# Refining an antibody Fv against Hfq, one substitution at a time

The target was the RNA chaperone Hfq from Desulfovibrio piger, and the binder was an antibody Fv.

Target sequence: MRAQTSEDTFSRLAEKFEGKEVRVYLANGAILSGRITFKDGWVEVTEVRGGKSSLCNLNHVISISRM

Starting design: VH: QVQLPESGPRLVKPSETLSLTCSVSGESITNILFDWTWIRQHPGKGLEWIGNIHGSGRINYSPSLKTRLTISIDTSKNQFYLRLNSATAADTAVYYCARTPDPLVVFLNRDYEPGVWGQGTTVTVSS VL: DIVMTQSPLSLPVTPGEPASISCRSSQSLVDDFDINLLDWYLQKPGQSPQLLIYLASNRDSGVPDRFSGSGSGTYFTLKISRVEAEDVGVYYCMQSLEPPYTFGQGTKVEIK

Folding the sequences together gives this model.
Amino acid sequence: MRAQTSEDTFSRLAEKFEGKEVRVYLANGAILSGRITFKDGWVEVTEVRGGKSSLCNLNHVISISRM
Amino acid sequence: QVQLPESGPRLVKPSETLSLTCSVSGESITNILFDWTWIRQHPGKGLEWIGNIHGSGRINYSPSLKTRLTISIDTSKNQFYLRLNSATAADTAVYYCARTPDPLVVFLNRDYEPGVWGQGTTVTVSS
Amino acid sequence: DIVMTQSPLSLPVTPGEPASISCRSSQSLVDDFDINLLDWYLQKPGQSPQLLIYLASNRDSGVPDRFSGSGSGTYFTLKISRVEAEDVGVYYCMQSLEPPYTFGQGTKVEIK
Repeated sequence: MRAQTSEDTFSRLAEKFEGKEVRVYLANGAILSGRITFKDGWVEVTEVRGGKSSLCNLNHVISISRM
Repeated sequence: QVQLPESGPRLVKPSETLSLTCSVSGESITNILFDWTWIRQHPGKGLEWIGNIHGSGRINYSPSLKTRLTISIDTSKNQFYLRLNSATAADTAVYYCARTPDPLVVFLNRDYEPGVWGQGTTVTVSS
Repeated sequence: DIVMTQSPLSLPVTPGEPASISCRSSQSLVDDFDINLLDWYLQKPGQSPQLLIYLASNRDSGVPDRFSGSGSGTYFTLKISRVEAEDVGVYYCMQSLEPPYTFGQGTKVEIK
């Protein structure tokens, strides 16, 4: 039985950032900065100042980096 | 496509400065997802990391070379540079510039190409 | 400095057969995000190195599925499920946990 290496790898790596302040680079060129929360194939990035949240599909995330 | 040709003198006299330029095309050298890296390979030997400059400007040097080494960037020319003072025969090598992934960044999109290397340039320091 | 030790240093292979290269570090390569900062490179004959695998298990763009990386902490493995003639060259592991970033000695893969 083949392991789900790419999807499992994404999920496990992305979960290591849960609740952390990160920078998220999206496929459309947008960059989101804030605290990340993962929700069933979606990510929510909440700006540290003002608490404004953006919700994006995990499939549109190119990369995640710590601040 | 991103390309990183290296250029500079191929022969350097002992005690003089080894100077190389990496000309980046196909993207901005200020991209914060990457490190802009110098690596060398001595004849018949493996790879040695020399240092890097991050798209944000942060610089790291190999401690063994740090006292002689300067890495710098010119964003208007989209180039980064290597200067190694007081060259000796031990500095003879093939020098590569590379775009390497920032270790703090996790790429989730497999189609994104974080690792790109130049062709390398041979520098000989004659004794 | 973190020392990277590869095994074997020479690996003759028959096309179509699997290959495995190990890389051991003198200290754990796990960062404070529980991410292993270990990359694999291939230098084909007469060419510059190319990134194959980053962060232990993630293939770079355009790298065939026959290449896989695994491991954590101080021990890592690169596997080629079926070696092709174009896979010959020298394979290097490299740690990027802390400067100076250091490479293993290299593993020369060649067709026997």

Binder residues are marked VH or VL and numbered sequentially along each chain. All structures and effects came from comparing computed models, and none was measured.

In the starting model, CDR-H3 ran along a target strand. VH Val106 formed a backbone hydrogen bond with Hfq Ile64, and VH Leu108 and Asn109 did likewise with Hfq Ile62. Nearby, VH Leu33 rested against Hfq Tyr25.

CDR-L1 combined hydrophobic and charged contacts. VL Phe33 and Ile35 covered Hfq Phe17 on a helix, while salt bridges joined VL Asp31 and Asp32 to Hfq Arg66, and VL Asp34 to Hfq Lys16. Each step was compared with the current lead, the best design up to that point, and only improvements were carried forward.

## 1. VL Glu98Gln

VL Glu98Gln behaved in the model as a binder equivalent to the starting design. Neither the acid nor its neutral amide made steady contact with Hfq from this CDR-L3 position. A hydrogen bond appeared between the VH Pro103 backbone and Hfq Arg66, but brought no overall gain.

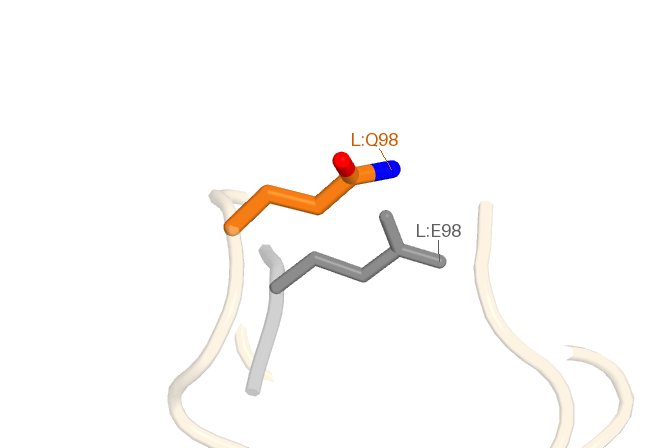
VL Glu98Gln, with the old side chain in gray and the new in orange; target residues, blue in other close-ups, are too distant to appear. Dashes in these pictures mark polar contacts in a single prediction; the description keeps to bonds found in a majority of the models.

## 2. VH Leu104Glu

For VH Leu104Glu, the predicted verdict was an impaired binder. The CDR-H3 leucine had only grazed Hfq Ile64, Ser65 and Arg66. The glutamate variant could not be placed reliably on the target, so its contacts offered no explanation.

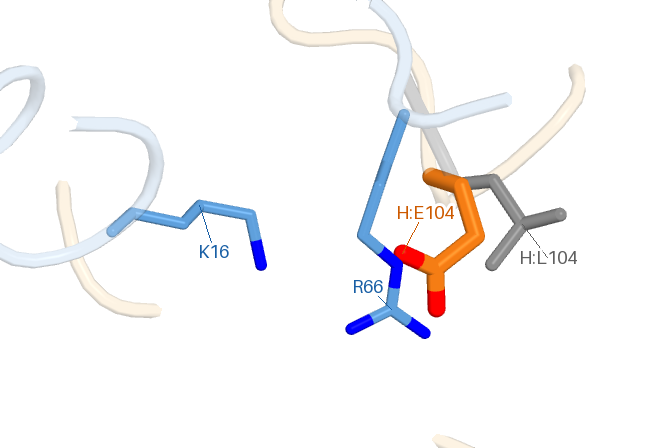
VH Leu104Glu, shown with Hfq Lys16 and Arg66.

## 3. VH Pro114Leu

VH Pro114Leu was computed to be beneficial, and the variant became the current lead. Neither residue held a steady contact with Hfq, so direct interactions did not account for the gain. Proline restricts the backbone, and replacing it may have let CDR-H3 settle more favorably.

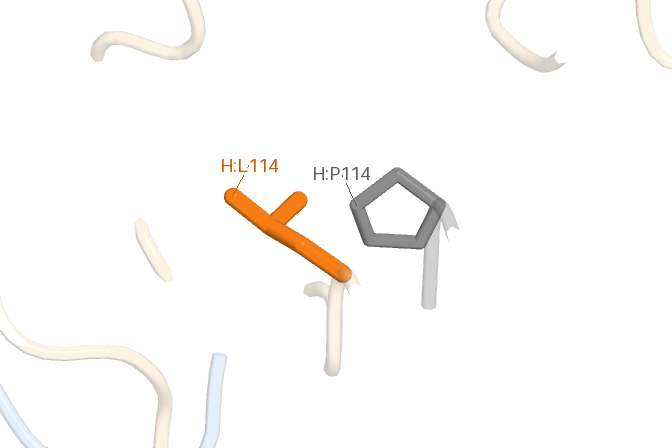
VH Pro114Leu, with no target residue near enough to draw.

## 4. VH Leu104Tyr

For VH Leu104Tyr, the model indicated impaired binding. In the current lead, the leucine shared a backbone hydrogen bond with Hfq Arg66, whereas tyrosine only brushed Hfq Ile64, Ser65 and Arg66. VH Val105 also lost contact with Hfq Ser65, and new contacts with Hfq Ser6 and Phe10 did not compensate. The aromatic ring may have been awkward to accommodate beside the strand.

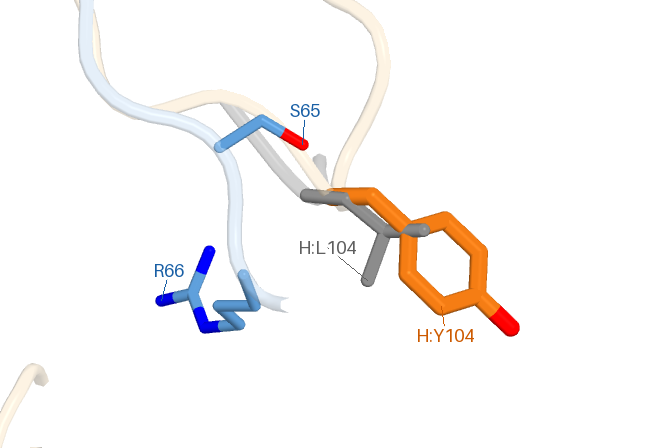
VH Leu104Tyr beside Hfq Ser65 and Arg66.

## 5. VH Leu104Ile

Following VH Leu104Ile, the binder was expected to hold Hfq about as tightly as the current lead, and leucine stayed. Like tyrosine, isoleucine gave up the backbone bond to Hfq Arg66, so that loss alone was unlikely to explain the previous step. Elsewhere, VL Asp32 gained a salt bridge to Hfq Arg66, and VL Tyr54 and Asn58 met Hfq Phe10. The position seemed to suit an aliphatic side chain of about leucine's size.

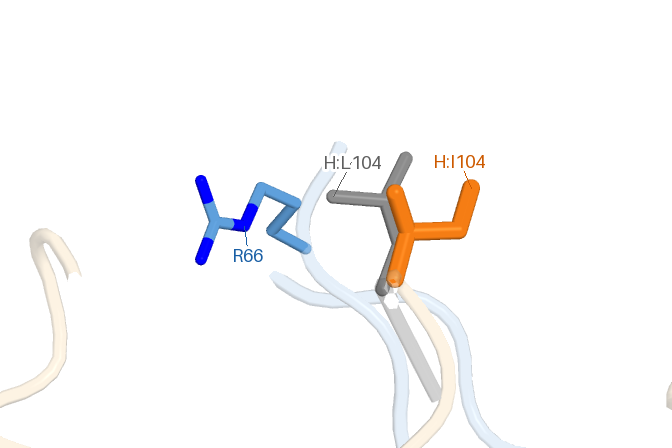
VH Leu104Ile beside Hfq Arg66.

## 6. VL Ser57Asn

Predicted affinity after VL Ser57Asn was essentially unchanged. The CDR-L2 serine had made only a glancing contact with Hfq Thr9, and asparagine found no steady partner. The backbone bond between VH Leu104 and Hfq Arg66 disappeared, again without evident cost.

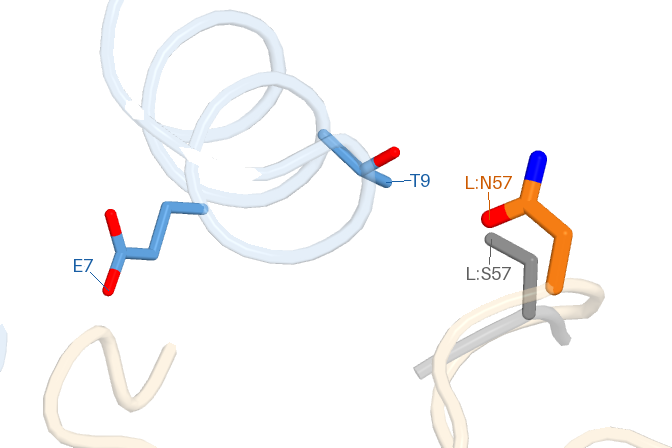
VL Ser57Asn, shown with Hfq Glu7 and Thr9.

## 7. VL Phe33Ser

VL Phe33Ser behaved as a compromised binder in the prediction. The phenylalanine had lain against Hfq Phe17, Lys20 and Arg66, where a ring and two long side chains offered nonpolar surface. The variant had no dependable placement, but serine was probably too small and polar to cover that patch.

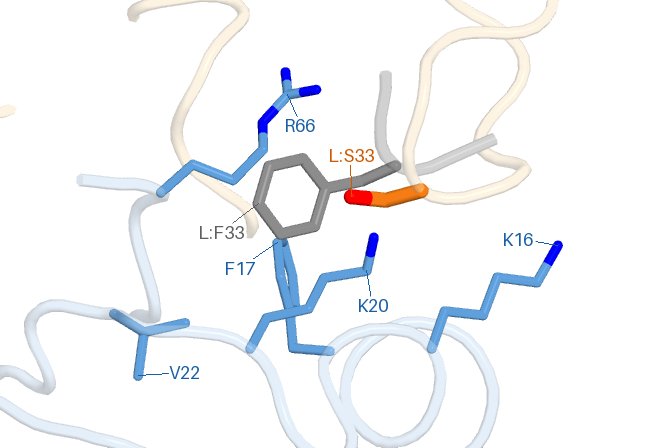
VL Phe33Ser among Hfq Lys16, Phe17, Lys20, Val22 and Arg66.

## 8. VL Val30Leu

The computed verdict on VL Val30Leu was an equivalent binder. Neither side chain engaged Hfq steadily. Further along CDR-L1, VL Asp34 lost its salt bridge to Hfq Lys16 while VL Ile35 gained contact with that lysine, changes that may have offset each other.

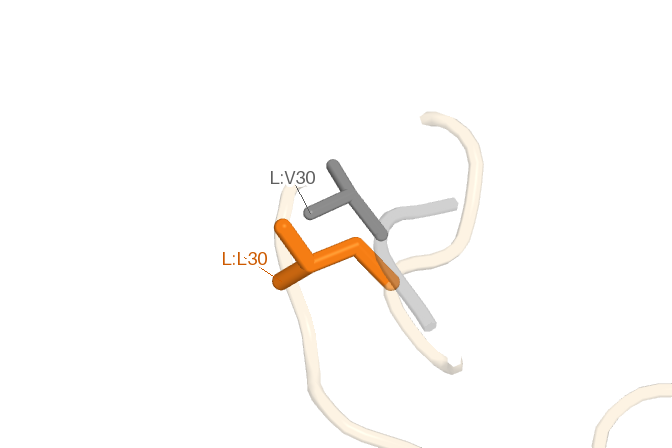
VL Val30Leu, with no target residue close enough to appear.

## 9. VL Arg59Tyr

The model judged VL Arg59Tyr beneficial, and it joined VH Pro114Leu in the current lead. The CDR-L2 arginine had touched Hfq Ser6, whereas tyrosine lay against Hfq Arg2 near the N terminus. The pose shifted, bringing VH Leu108 against Hfq Leu58 and Ser63, and VL Ile35 against Hfq Arg66, while contacts with Hfq Phe10 and Ser65 were lost.

A neutral aromatic ring can lie along an arginine without the repulsion another arginine would meet. That pairing, the wider repacking or both may have produced the gain.

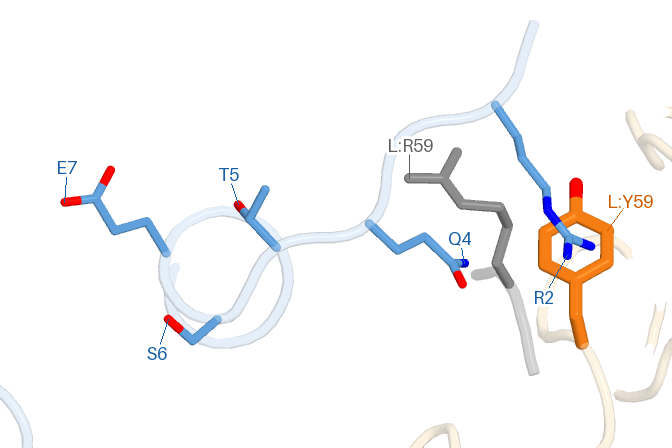
VL Arg59Tyr, shown with Hfq Arg2, Gln4, Thr5, Ser6 and Glu7.

## 10. VH Pro103Asp

Modelling of VH Pro103Asp pointed to impaired binding. The proline backbone had hydrogen-bonded to Hfq Arg66, but aspartate scarcely reached that residue despite its complementary charge. VH Leu108 also lost contact with Hfq Leu58, Val61 and Ser63, although neighboring loop residues gained other contacts. Proline's rigidity may have helped hold this part of CDR-H3 in place.

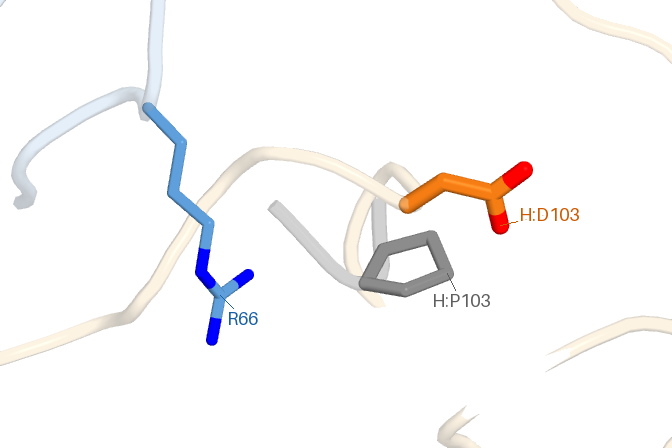
VH Pro103Asp beside Hfq Arg66.

## 11. VL Tyr59Trp

Following VL Tyr59Trp, the Fv was predicted to bind less tightly. Tryptophan met Hfq Gln4, Thr5 and Ser6 instead of Arg2. The pose shifted, and the backbones of VH Pro103 and Leu104 lost their hydrogen bonds to Hfq Arg66. Aromatic character alone seemed insufficient, perhaps because the larger ring could not sit where tyrosine had.

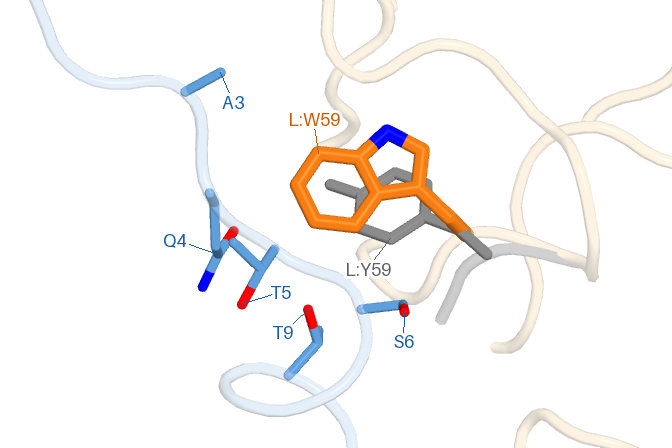
VL Tyr59Trp with Hfq Ala3, Gln4, Thr5, Ser6 and Thr9, the old binder superimposed on the new pose.

## 12. VL Asp31Tyr

Computed affinity after VL Asp31Tyr was sharply reduced. Aspartate had formed a salt bridge with Hfq Arg66, which a bulky, neutral tyrosine could not reproduce. Loss of that charge pair was a plausible cause, although the model gave no trustworthy arrangement for the variant.

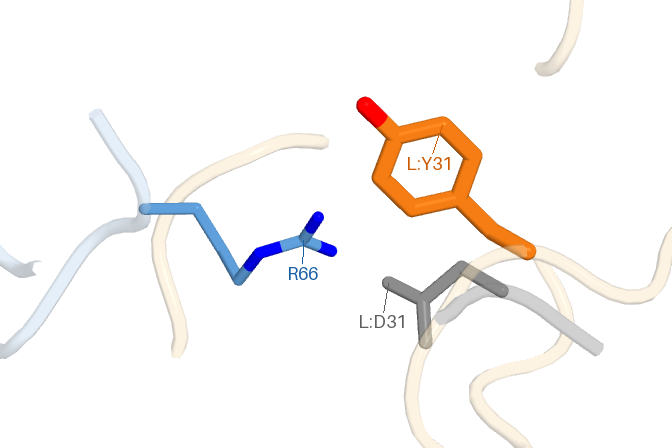
VL Asp31Tyr, shown with Hfq Arg66.

## 13. VL Tyr59Glu

VL Tyr59Glu behaved in the model as a weaker binder. Although an acid could in principle pair with Hfq Arg2, glutamate made no lasting target contact. The contacts that VH Leu108 and VL Ile35 had gained in step 9 also vanished. Of the residues compared here, tyrosine alone appeared to have the shape and chemistry to settle against Hfq Arg2.

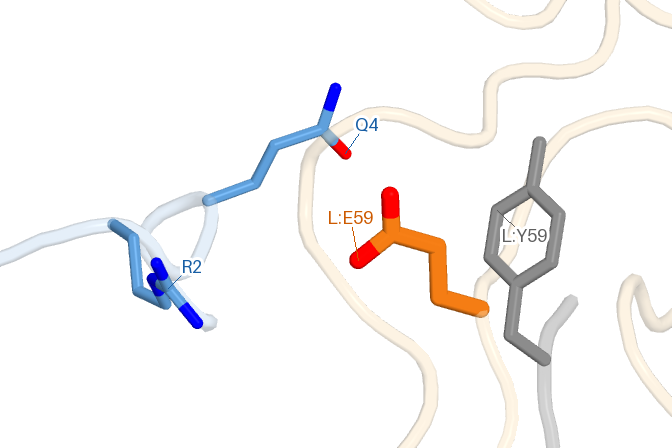
VL Tyr59Glu, shown with Hfq Arg2 and Gln4.

## 14. VL Phe33Glu

For VL Phe33Glu, the predicted verdict was a severely impaired binder. Glutamate stayed against Hfq Arg66 and formed a salt bridge with it, but gave up the ring's contacts with Hfq Phe17 and Lys20. Together with the serine result, this suggested that nonpolar coverage mattered more here than an added charge pair.

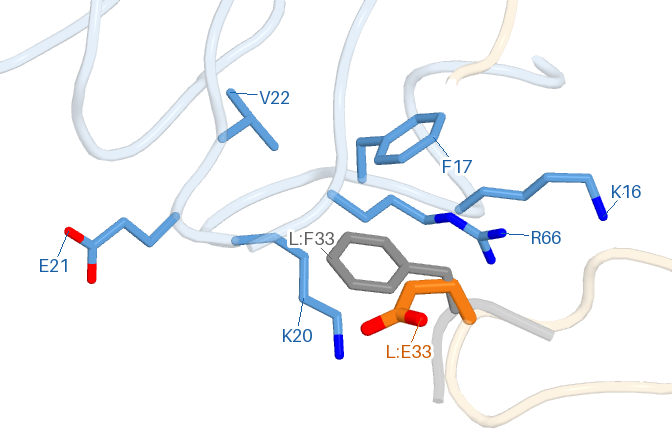
VL Phe33Glu among Hfq Lys16, Phe17, Lys20, Glu21, Val22 and Arg66.

## 15. VH Asn109Trp

VH Asn109Trp was computed to be strongly detrimental. In the current lead, asparagine only skimmed Hfq Ile62. Tryptophan pressed against Hfq Thr9, Leu58 and Ile62 and made a backbone hydrogen bond with the last.

However, the pose shifted, separating VH Leu33 from Hfq Tyr25 and breaking hydrogen bonds from VH Pro103 and Leu104 to Hfq Arg66. The large side chain apparently gained its local contacts at the expense of the wider fit.

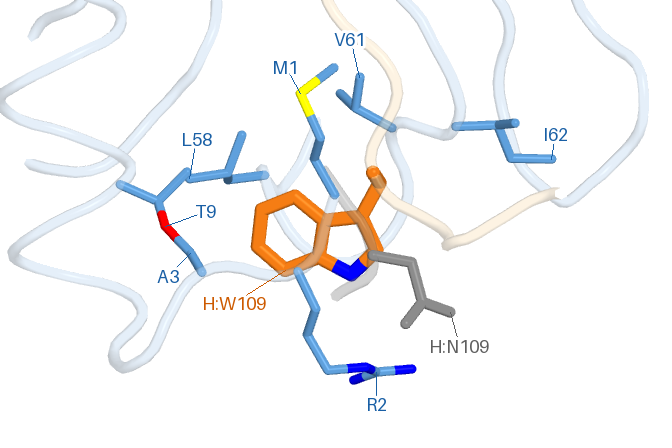
VH Asn109Trp with Hfq residues including Thr9, Leu58, Val61 and Ile62.

## 16. VH Leu104Glu

When VH Leu104Glu was tried on the updated lead, the model again indicated impaired binding. This time a pose could be examined. Leucine's backbone hydrogen bonds to Hfq Arg66 gave way to faint contact, and no salt bridge formed. VH Leu108 lost Hfq Leu58, Val61 and Ser63, although VH Asn109 regained its backbone bond to Hfq Ile62. The result fitted a preference for an aliphatic residue at VH position 104.

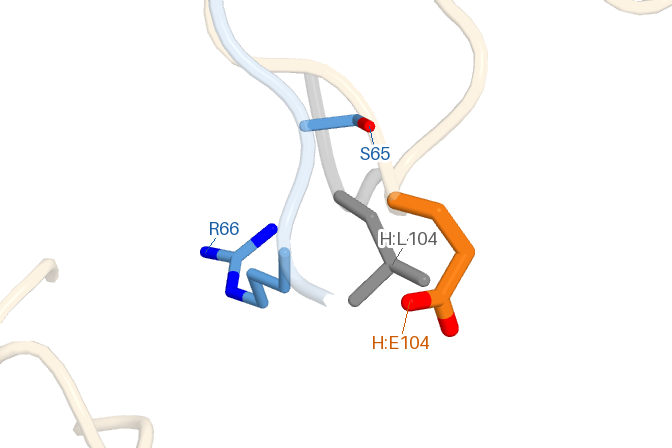
VH Leu104Glu beside Hfq Ser65 and Arg66.

## 17. VH Leu33Tyr

With VH Leu33Tyr, the binder was expected to hold the target less tightly. Tyrosine kept the CDR-H1 contact with Hfq Tyr25 and added Hfq Ile62 and Ser63, so the contacts did not explain the decline. Crowding near the strand held by CDR-H3 was one possibility.

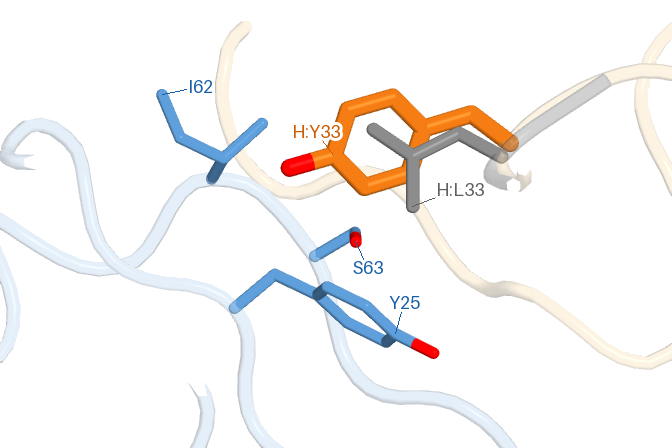
VH Leu33Tyr, shown with Hfq Tyr25, Ile62 and Ser63.

## 18. VL Ile35Phe

Modelled affinity after VL Ile35Phe was about the same, and isoleucine was retained. Phenylalanine preserved the contacts with Hfq Phe17 and Arg66 and also reached Hfq Lys16, while VH Val105 regained Hfq Ser65. The site seemed to accept a larger hydrophobic residue without benefiting from it.

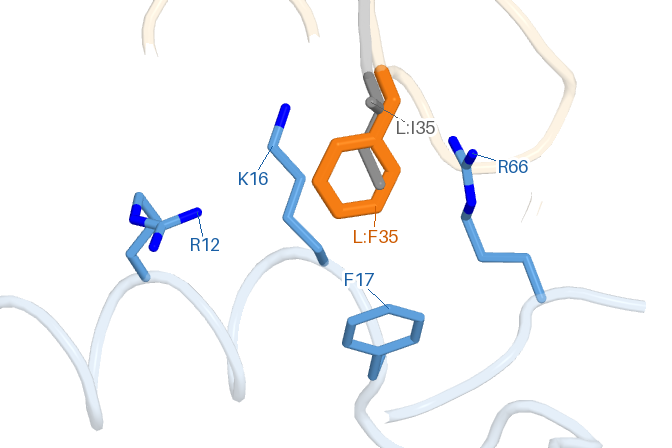
VL Ile35Phe among Hfq Arg12, Lys16, Phe17 and Arg66.

## The resulting design

The best design was the lead from step 9, carrying VH Pro114Leu and VL Arg59Tyr. It was predicted to bind far better than the starting design, with moderate confidence in the modelled interface.

Final design: VH: QVQLPESGPRLVKPSETLSLTCSVSGESITNILFDWTWIRQHPGKGLEWIGNIHGSGRINYSPSLKTRLTISIDTSKNQFYLRLNSATAADTAVYYCARTPDPLVVFLNRDYELGVWGQGTTVTVSS VL: DIVMTQSPLSLPVTPGEPASISCRSSQSLVDDFDINLLDWYLQKPGQSPQLLIYLASNYDSGVPDRFSGSGSGTYFTLKISRVEAEDVGVYYCMQSLEPPYTFGQGTKVEIK

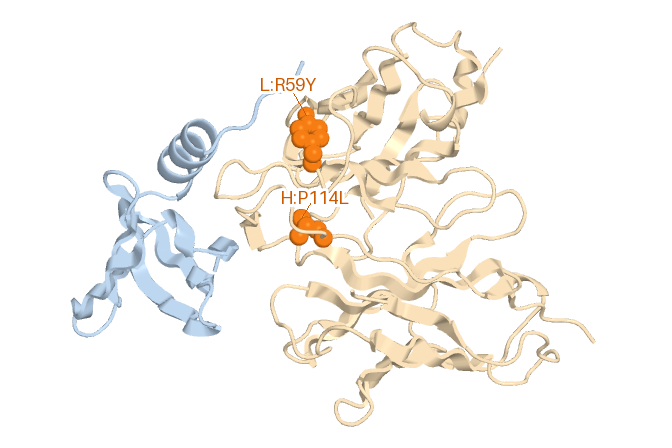
The final complex, with Hfq in pale blue, the Fv in pale orange, and the side chains introduced by VH Pro114Leu and VL Arg59Tyr as orange spheres.

## What Hfq wanted from a binder

The predictions favored a hydrophobic CDR-H3 laid along the target strand, with VH Leu104, Val106 and Leu108 pairing through their backbones with Hfq Arg66, Ile64 and Ile62. In VH, they preferred proline at 103, leucine or isoleucine at 104, and leucine over proline at 114, even without a steady target contact there. Against Hfq Tyr25, VH Leu33 did better than tyrosine.

In VL, they favored a nonpolar ring at 33 and a hydrophobic residue at 35 over Hfq Phe17, with an acid at 31 for Hfq Arg66. VL Asp34 paired with Hfq Lys16, though it was never substituted. Tyrosine was preferred at VL 59, against Hfq Arg2, which in the final model also formed a salt bridge with framework residue VL Asp65 and hydrogen bonds with the nearby VL backbone.

The predictions argued against serine or glutamate at VL 33, tyrosine at VL 31, VH 33 or VH 104, and tryptophan at VH 109 or VL 59. They also disfavored acids at VH 103, VH 104 and VL 59, despite the nearby target arginines. Overall, they favored preserving the fit of the whole interface over adding contacts at a single position.